Target sequence: MARRADAFIALPGGYGTMEELLEMITWSQLGFHQKPVGVLNVDGYYDCLLGLFDKGVEEGFIEASARNIVISAMNAQDLFLKMEEYVAERERVAPAPSQRWNNDCNNYDTNG

Starting minibinder sequence: SNPNGRVTVRVEVVDDLDAVTVEDEDGKSVVINAMSAKAPDSVRARQMGYAMELAALITDDFRRQ

Co-folded model of the target and the binder:
């Protein structure tokens, strides 16, 4: 179900929620999707997990760009606004430049 | 955007988690995973409250686009 969604939000939860969250993060890191992945960090429930991600960046196990896959906020409205901005920023960067590249590369593989 | 378009909110158990899915008529969707379906009722009710708040925000967004 989450694999076909256009966005994923993890609420405070246990290992099953964390497993699903990490799966979505990993799939984004591998390029299987570019969907926003949100974490609702009510009362700082996920502070330690997010801190581990930050430590992973410091230690070089997590690229800084991969850390940015996870969007967090302490309440629903802030999380939603951050996720909207994430999607809007990706649309400004990703889809428009591809049309300039079409002039040189044609999308047809039949004539090589 | 479709300001009057159909938006579906579903609540189901997926892999022992309560999940709320918001989907528009074009198939665009957001999944909100909550905690274990076996958690105490008071905890599940609180988490469902968060999920429904998010679902309302997402529904409003889908209808503006």
């Amino acid at each position: 179900m989450a694999r076909r969604a256009d966005a994923f939000i993890a609420l405070p939860g246990g290992y099953g929620t964390m497993e699903e969250l990490l799966e979505m993060i990993t799939w984004s890191q591998l390029g299987f999707h570019q969907k926003p992945v949100g974490v609702l960090n009510v009362d700082g429930y996920y502070d330690c997990l997010l801190g581990l991600f930050d430590k992973g960046v410091e230690e070089g196990f997590i690229e800084a760009s991969a850390r940015n896959i996870v969007i967090s906020a302490m309440n629903a409205q802030d999380l939603f606004l951050k996720m909207e901005e994430y999607v809007a920023e990706r649309e400004r960067v990703a889809p428009a430049p591809s049309q300039r590249w079409n002039n040189d590369c044609n999308n047809y593989d039949t004539n090589g | 955007s479709n300001p009057n378009g159909r938006v579906t909110v579903r609540v189901e158990v997926v892999d022992d988690l309560d999940a709320v899915t918001v989907e528009d008529e074009d198939g665009k969707s957001v999944v909100i995973n909550a905690m274990s379906a076996k958690a105490p009722d008071s905890v599940r009710a609180r988490q469902m409250g968060y999920a429904m708040e998010l679902a309302a925000l997402i529904t409003d967004d889908f209808r503006r686009q």

The target was a cytokinin riboside 5'-monophosphate phosphoribohydrolase from a vascular plant. Strand 3 of the 65-residue binder paired, backbone to backbone, with target residues D6 to L11. Binder helix 1 covered a largely hydrophobic target surface comprising I9, L40, V42, A76 and F80, while strand 2 lay beside the target helix bearing G16, T17 and E20. All structures, and all gains or losses in binding, were computed rather than measured. Each variant was compared with the parent sequence, meaning the best design up to that point.

## Variant 1: R10D

Modeling suggested that the binder retained its affinity upon R10D. Neither residue made steady target contact from this strand 1 position, which probably explains why the charge reversal was tolerated. The edit was not kept.

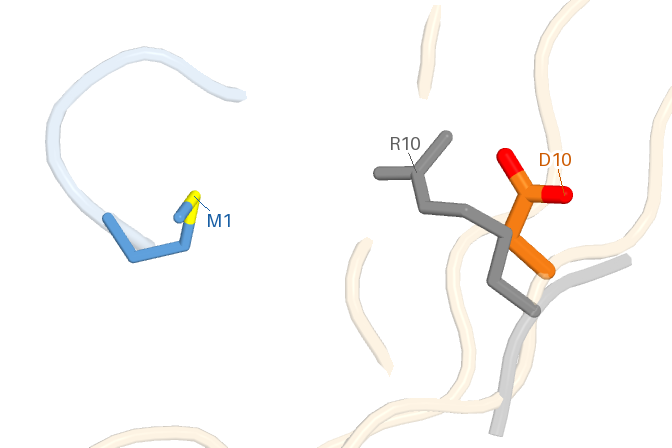
R10D near target M1, with the old side chain in gray, the new one in orange and target residues in blue. Only one of the repeated predictions is pictured each time, with dashes for its possible hydrogen bonds; a bond that most other predictions lack is treated as absent in the text.

## Variant 2: L57W

The predicted effect of L57W was a decrease in binding, and the edit was dropped. Leucine on helix 1 had rested against target A76, Q77 and F80. The variant could not be placed reliably on the target, possibly because the indole ring was too large for that space.

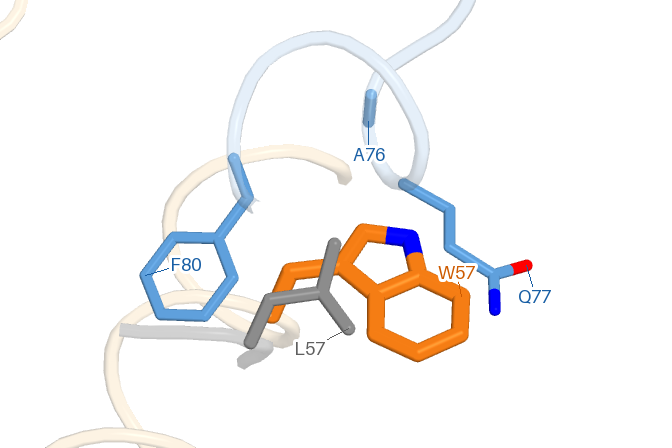
L57W with target A76, Q77 and F80.

## Variant 3: V31I

In predicted binding, V31I was neither a gain nor a loss, and valine stayed. Isoleucine lost a contact with target A2 but preserved the strand 3 hydrogen bonds to target A7 and I9, which are made by the backbone.

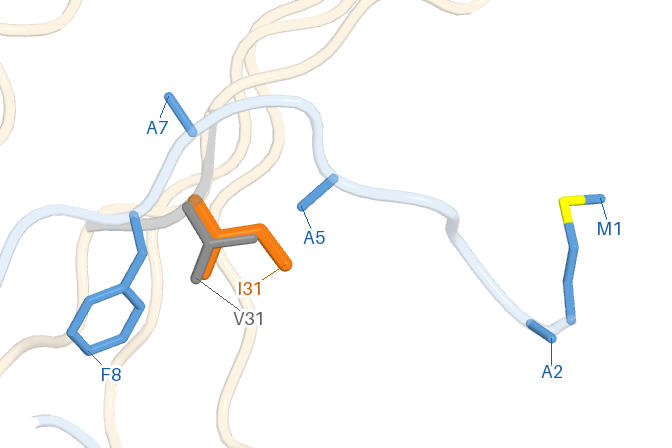
V31I with target M1, A2, A5, A7 and F8.

## Variant 4: L54D

The binder carrying L54D was predicted to bind far more weakly than the parent sequence and was discarded. Leucine on helix 1 had contacted target I9 and A76, whereas the variant had no dependable bound structure. Burying a carboxylate against these nonpolar residues would probably strip it of water without supplying a polar partner.

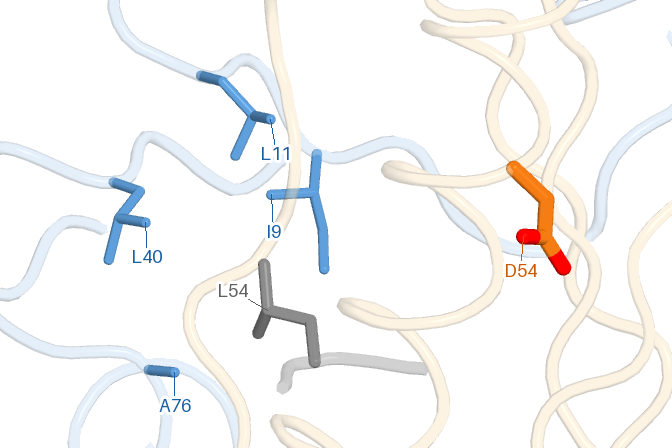
L54D laid onto the earlier design's pose, with target I9, L11, L40 and A76.

## Variant 5: L17N

Modeling indicated little change in affinity upon L17N, which was not adopted. This strand 2 position lost its packing against target G16 and T17, and binder A34 and Q47 lost contacts with target T17 and P12, respectively. A new hydrogen bond from binder N33 to target E20 may have compensated.

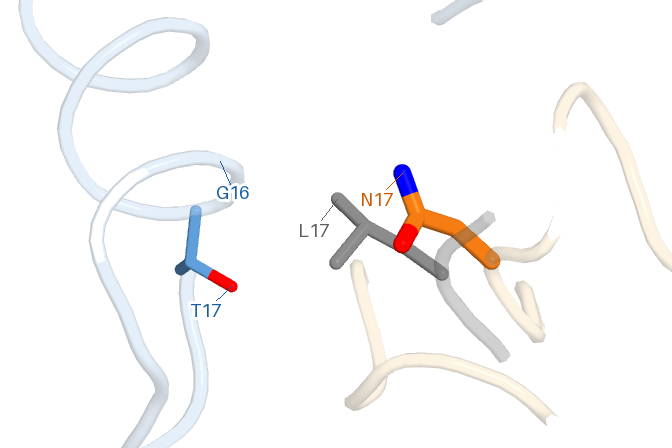
L17N beside target G16 and T17.

## Variant 6: A19Y

For A19Y, the computed change in binding was an increase. Alanine on strand 2 had made no lasting target contact, whereas tyrosine reached target E20, lying against it and forming a hydrogen bond. Tyrosine suits glutamate because its ring can cover the aliphatic stem while its hydroxyl donates to the carboxylate.

Nearby, binder N33 gained packing against target T17, binder A34 lost its hydrogen bond to that residue, and binder D15 no longer sat near the like charge of target E20. The new tyrosine contacts were the likeliest source of the gain, and A19Y entered the parent sequence.

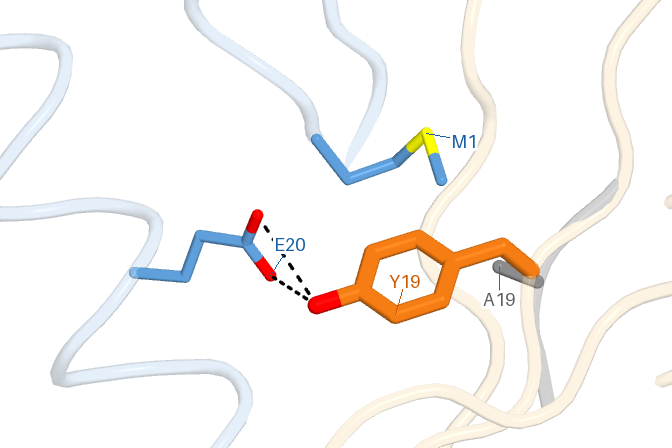
A19Y with target M1 and E20.

## Variant 7: E53L

In predicted binding, E53L was a large step backward and was rejected. Glutamate on helix 1 had touched target A76, and the leucine variant yielded no trustworthy pose. That contact alone did not explain the loss, since leucine would ordinarily suit an alanine neighbor.

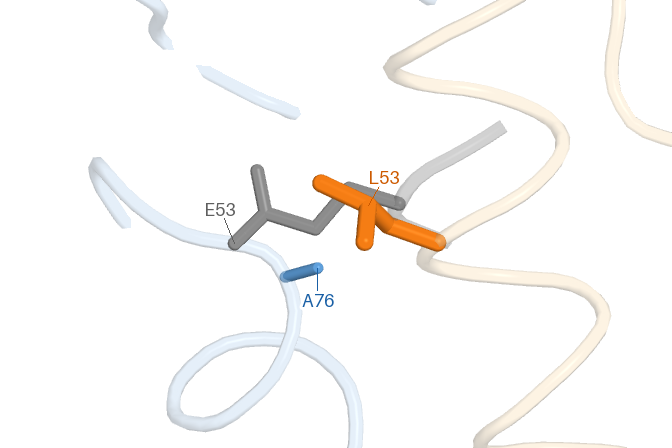
E53L beside target A76.

## Variant 8: Q47N

The binder carrying Q47N outperformed the parent sequence in modeled binding. Both amides hydrogen-bonded from helix 1 to the backbone of target P12, but asparagine packed against target L11 instead of P12, while binder Y50 gave up a contact with L11. Being one methylene shorter, asparagine may have held the same bond with a better fit to the loop. Q47N was carried forward.

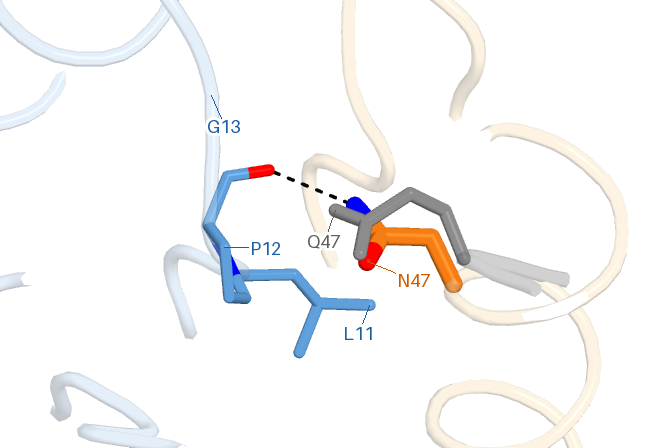
Q47N at target L11, P12 and G13.

## Variant 9: N47R

Modeling suggested that the binder lost much of its affinity upon N47R, so asparagine remained. Arginine still bonded to the backbone of target P12 but, like glutamine, leaned on P12 rather than L11. Binder Y50 and V31 gained contacts, while binder N33 lost its packing against target T17. Together, the three residues tried here suggested that this loop accommodated a short, neutral donor best and a long, charged one poorly.

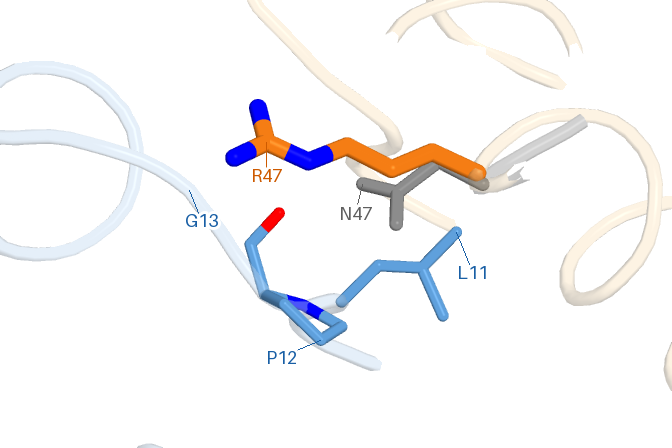
N47R at target L11, P12 and G13.

## Variant 10: I58S

The predicted result of I58S was weaker binding, and the edit was set aside. Isoleucine on helix 1 had packed against target F80, which serine only grazed. Binder V30 also lost contact with target I9, although binder Y50 regained target L11. A small polar side chain probably left the aromatic ring poorly covered.

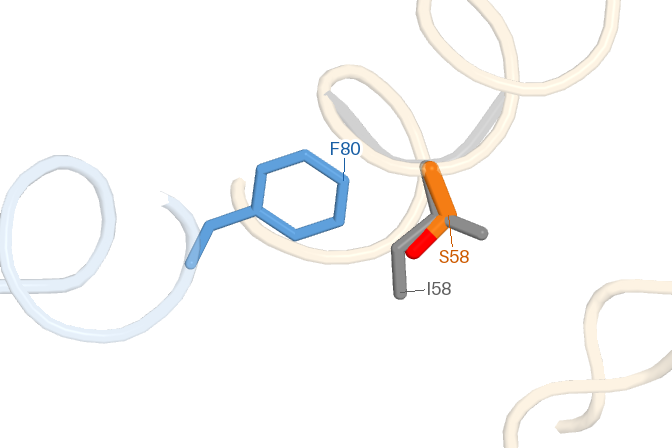
I58S beside target F80.

## Variant 11: M35G

In predicted binding, M35G was a large improvement and joined the parent sequence. Both before and after the edit, this strand 3 position only brushed target P12, G13 and T17, so the contacts did not account for the gain. Glycine may have relieved crowding or allowed a more favorable backbone conformation beside the target loop.

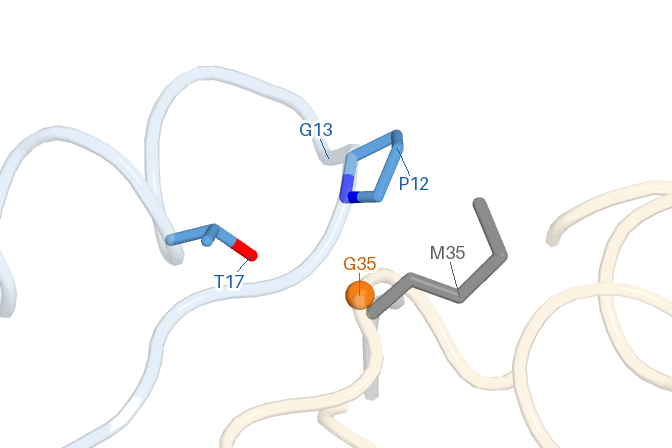
M35G with target P12, G13 and T17.

## Variant 12: S42A

The binder carrying S42A matched the parent sequence in computed binding, and serine was retained. Neither residue engaged the target steadily from this helix 1 position, consistent with the neutral result.

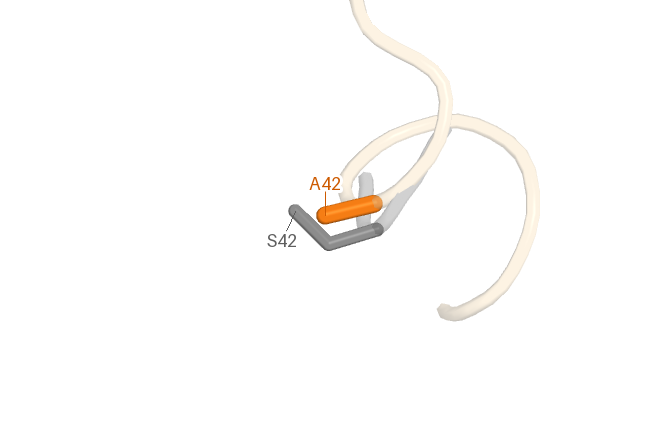
S42A, with no target residue close enough to be drawn.

## Variant 13: S29R

Modeling suggested that affinity was preserved upon S29R, which was not kept. Arginine maintained the strand 3 hydrogen bonds to target D6 and A7 and added a backbone pairing with D6. It also brought a positive charge near target R4, and the two effects may have canceled.

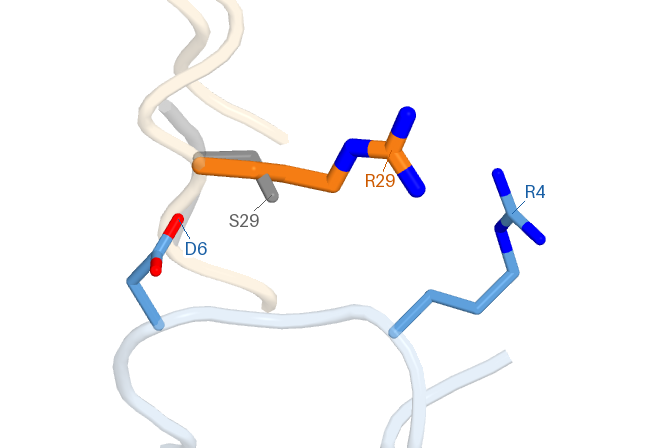
S29R with target R4 and D6.

## Variant 14: F62Y

For F62Y, no appreciable change in binding was predicted, and the parent sequence stood. Neither ring held a persistent target contact at this helix 1 position, so the added hydroxyl apparently found no partner across the interface.

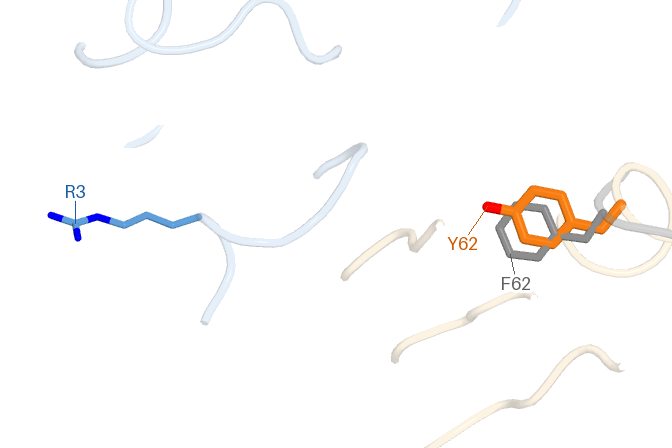
F62Y near target R3.

## Variant 15: L57M

In modeled binding, L57M was neither better nor worse, and leucine stayed. Methionine met the same target residues, A76, Q77 and F80. Set against the tryptophan variant, this suggested room for a medium-sized hydrophobic side chain but not a bulky, rigid one.

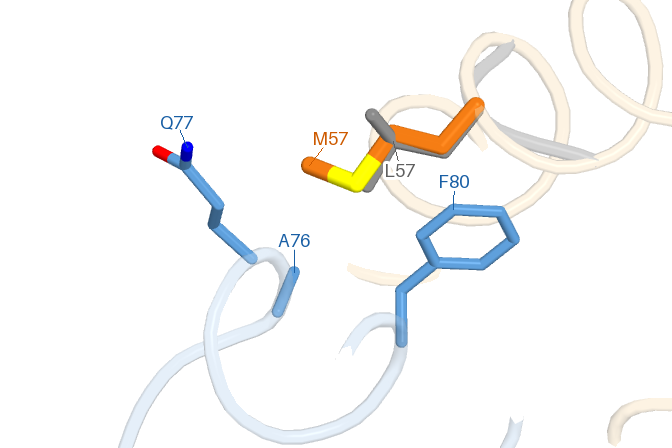
L57M with target A76, Q77 and F80.

## Variant 16: V31L

The binder carrying V31L was predicted to bind about as well as the parent sequence and did not replace it. Leucine kept the backbone bonds to target A7 and I9 and added packing against target M1, A2 and F8, with no evident benefit.

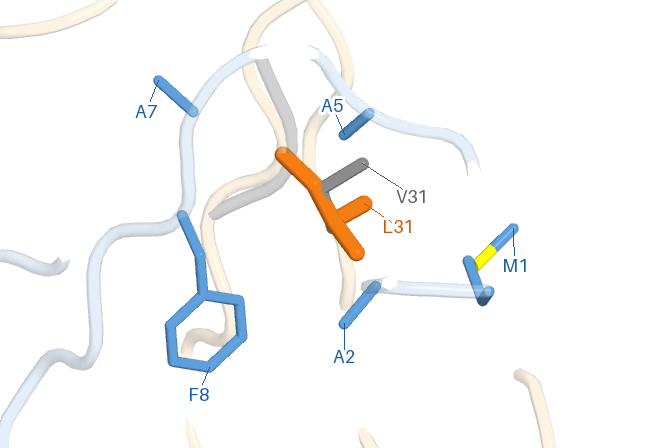
V31L with target M1, A2, A5, A7 and F8.

## Variant 17: V31K

Modeling indicated that the binder held its affinity upon V31K, and the edit was not adopted. Lysine formed a salt bridge with target E20 while the backbone bonds to target A7 and I9 persisted. Because valine, isoleucine, leucine and lysine fared alike, this position probably contributed mainly through its backbone.

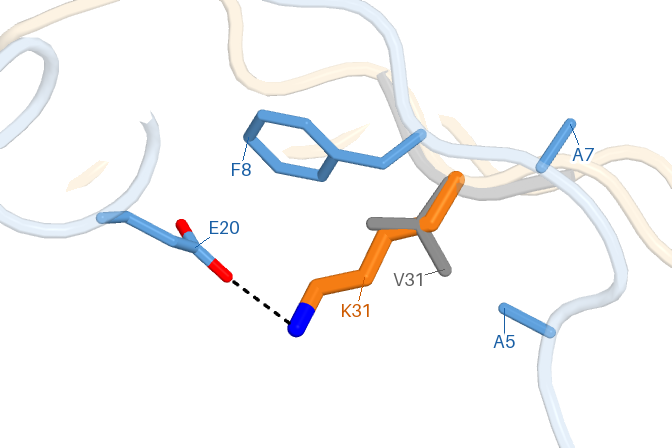
V31K with target A5, A7, F8 and E20.

## Variant 18: A34V

The computed effect of A34V on binding was negligible, and alanine remained. Both residues only skimmed target L11 and P12 from strand 3, so the larger side chain appeared to add no useful packing.

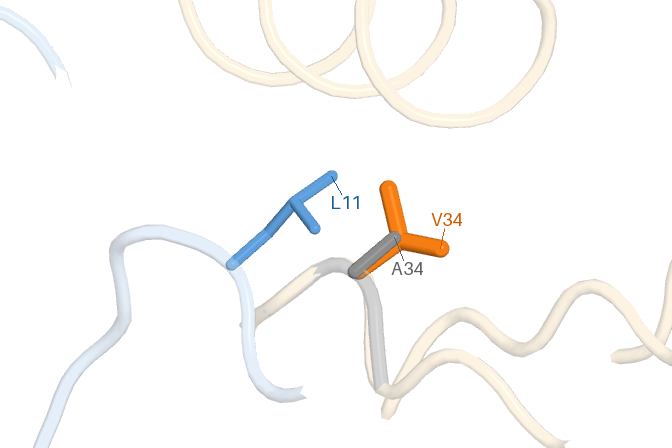
A34V beside target L11.

## Final design and target preferences

The best design combined A19Y, Q47N and M35G. It was predicted to bind far better than the starting sequence, and its interface was modeled with confidence.

Final minibinder sequence: SNPNGRVTVRVEVVDDLDYVTVEDEDGKSVVINAGSAKAPDSVRARNMGYAMELAALITDDFRRQ

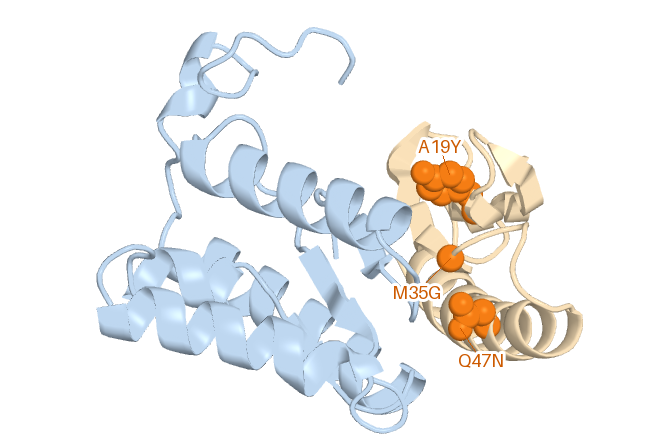
The final complex, with the target in pale blue, the binder in pale orange and side chains that differ from the start as orange spheres.

The predictions favored a binder that paired a strand with target D6 to L11 and laid a helix over the adjoining hydrophobic surface. On the strand, binder S29, V31 and N33 supplied backbone hydrogen bonds, while V30 and I32 packed around target I9. On the helix, the models preferred medium-sized hydrophobic side chains at binder positions 54, 57 and 58, facing target I9, A76 and F80. Binder Y50 covered target L40 and V42, and binder R46 formed a salt bridge with target D43, although neither position was varied.

Around target L11 to E20, the predictions favored tyrosine at binder position 19 to reach target E20, a short amide at 47 to bond with the backbone of target P12, and glycine over methionine at 35. They disfavored aspartate at binder position 54, tryptophan at 57, serine at 58, arginine at 47 and leucine in place of glutamate at 53. Extra side-chain contacts at position 31, like edits away from the interface, brought no predicted advantage.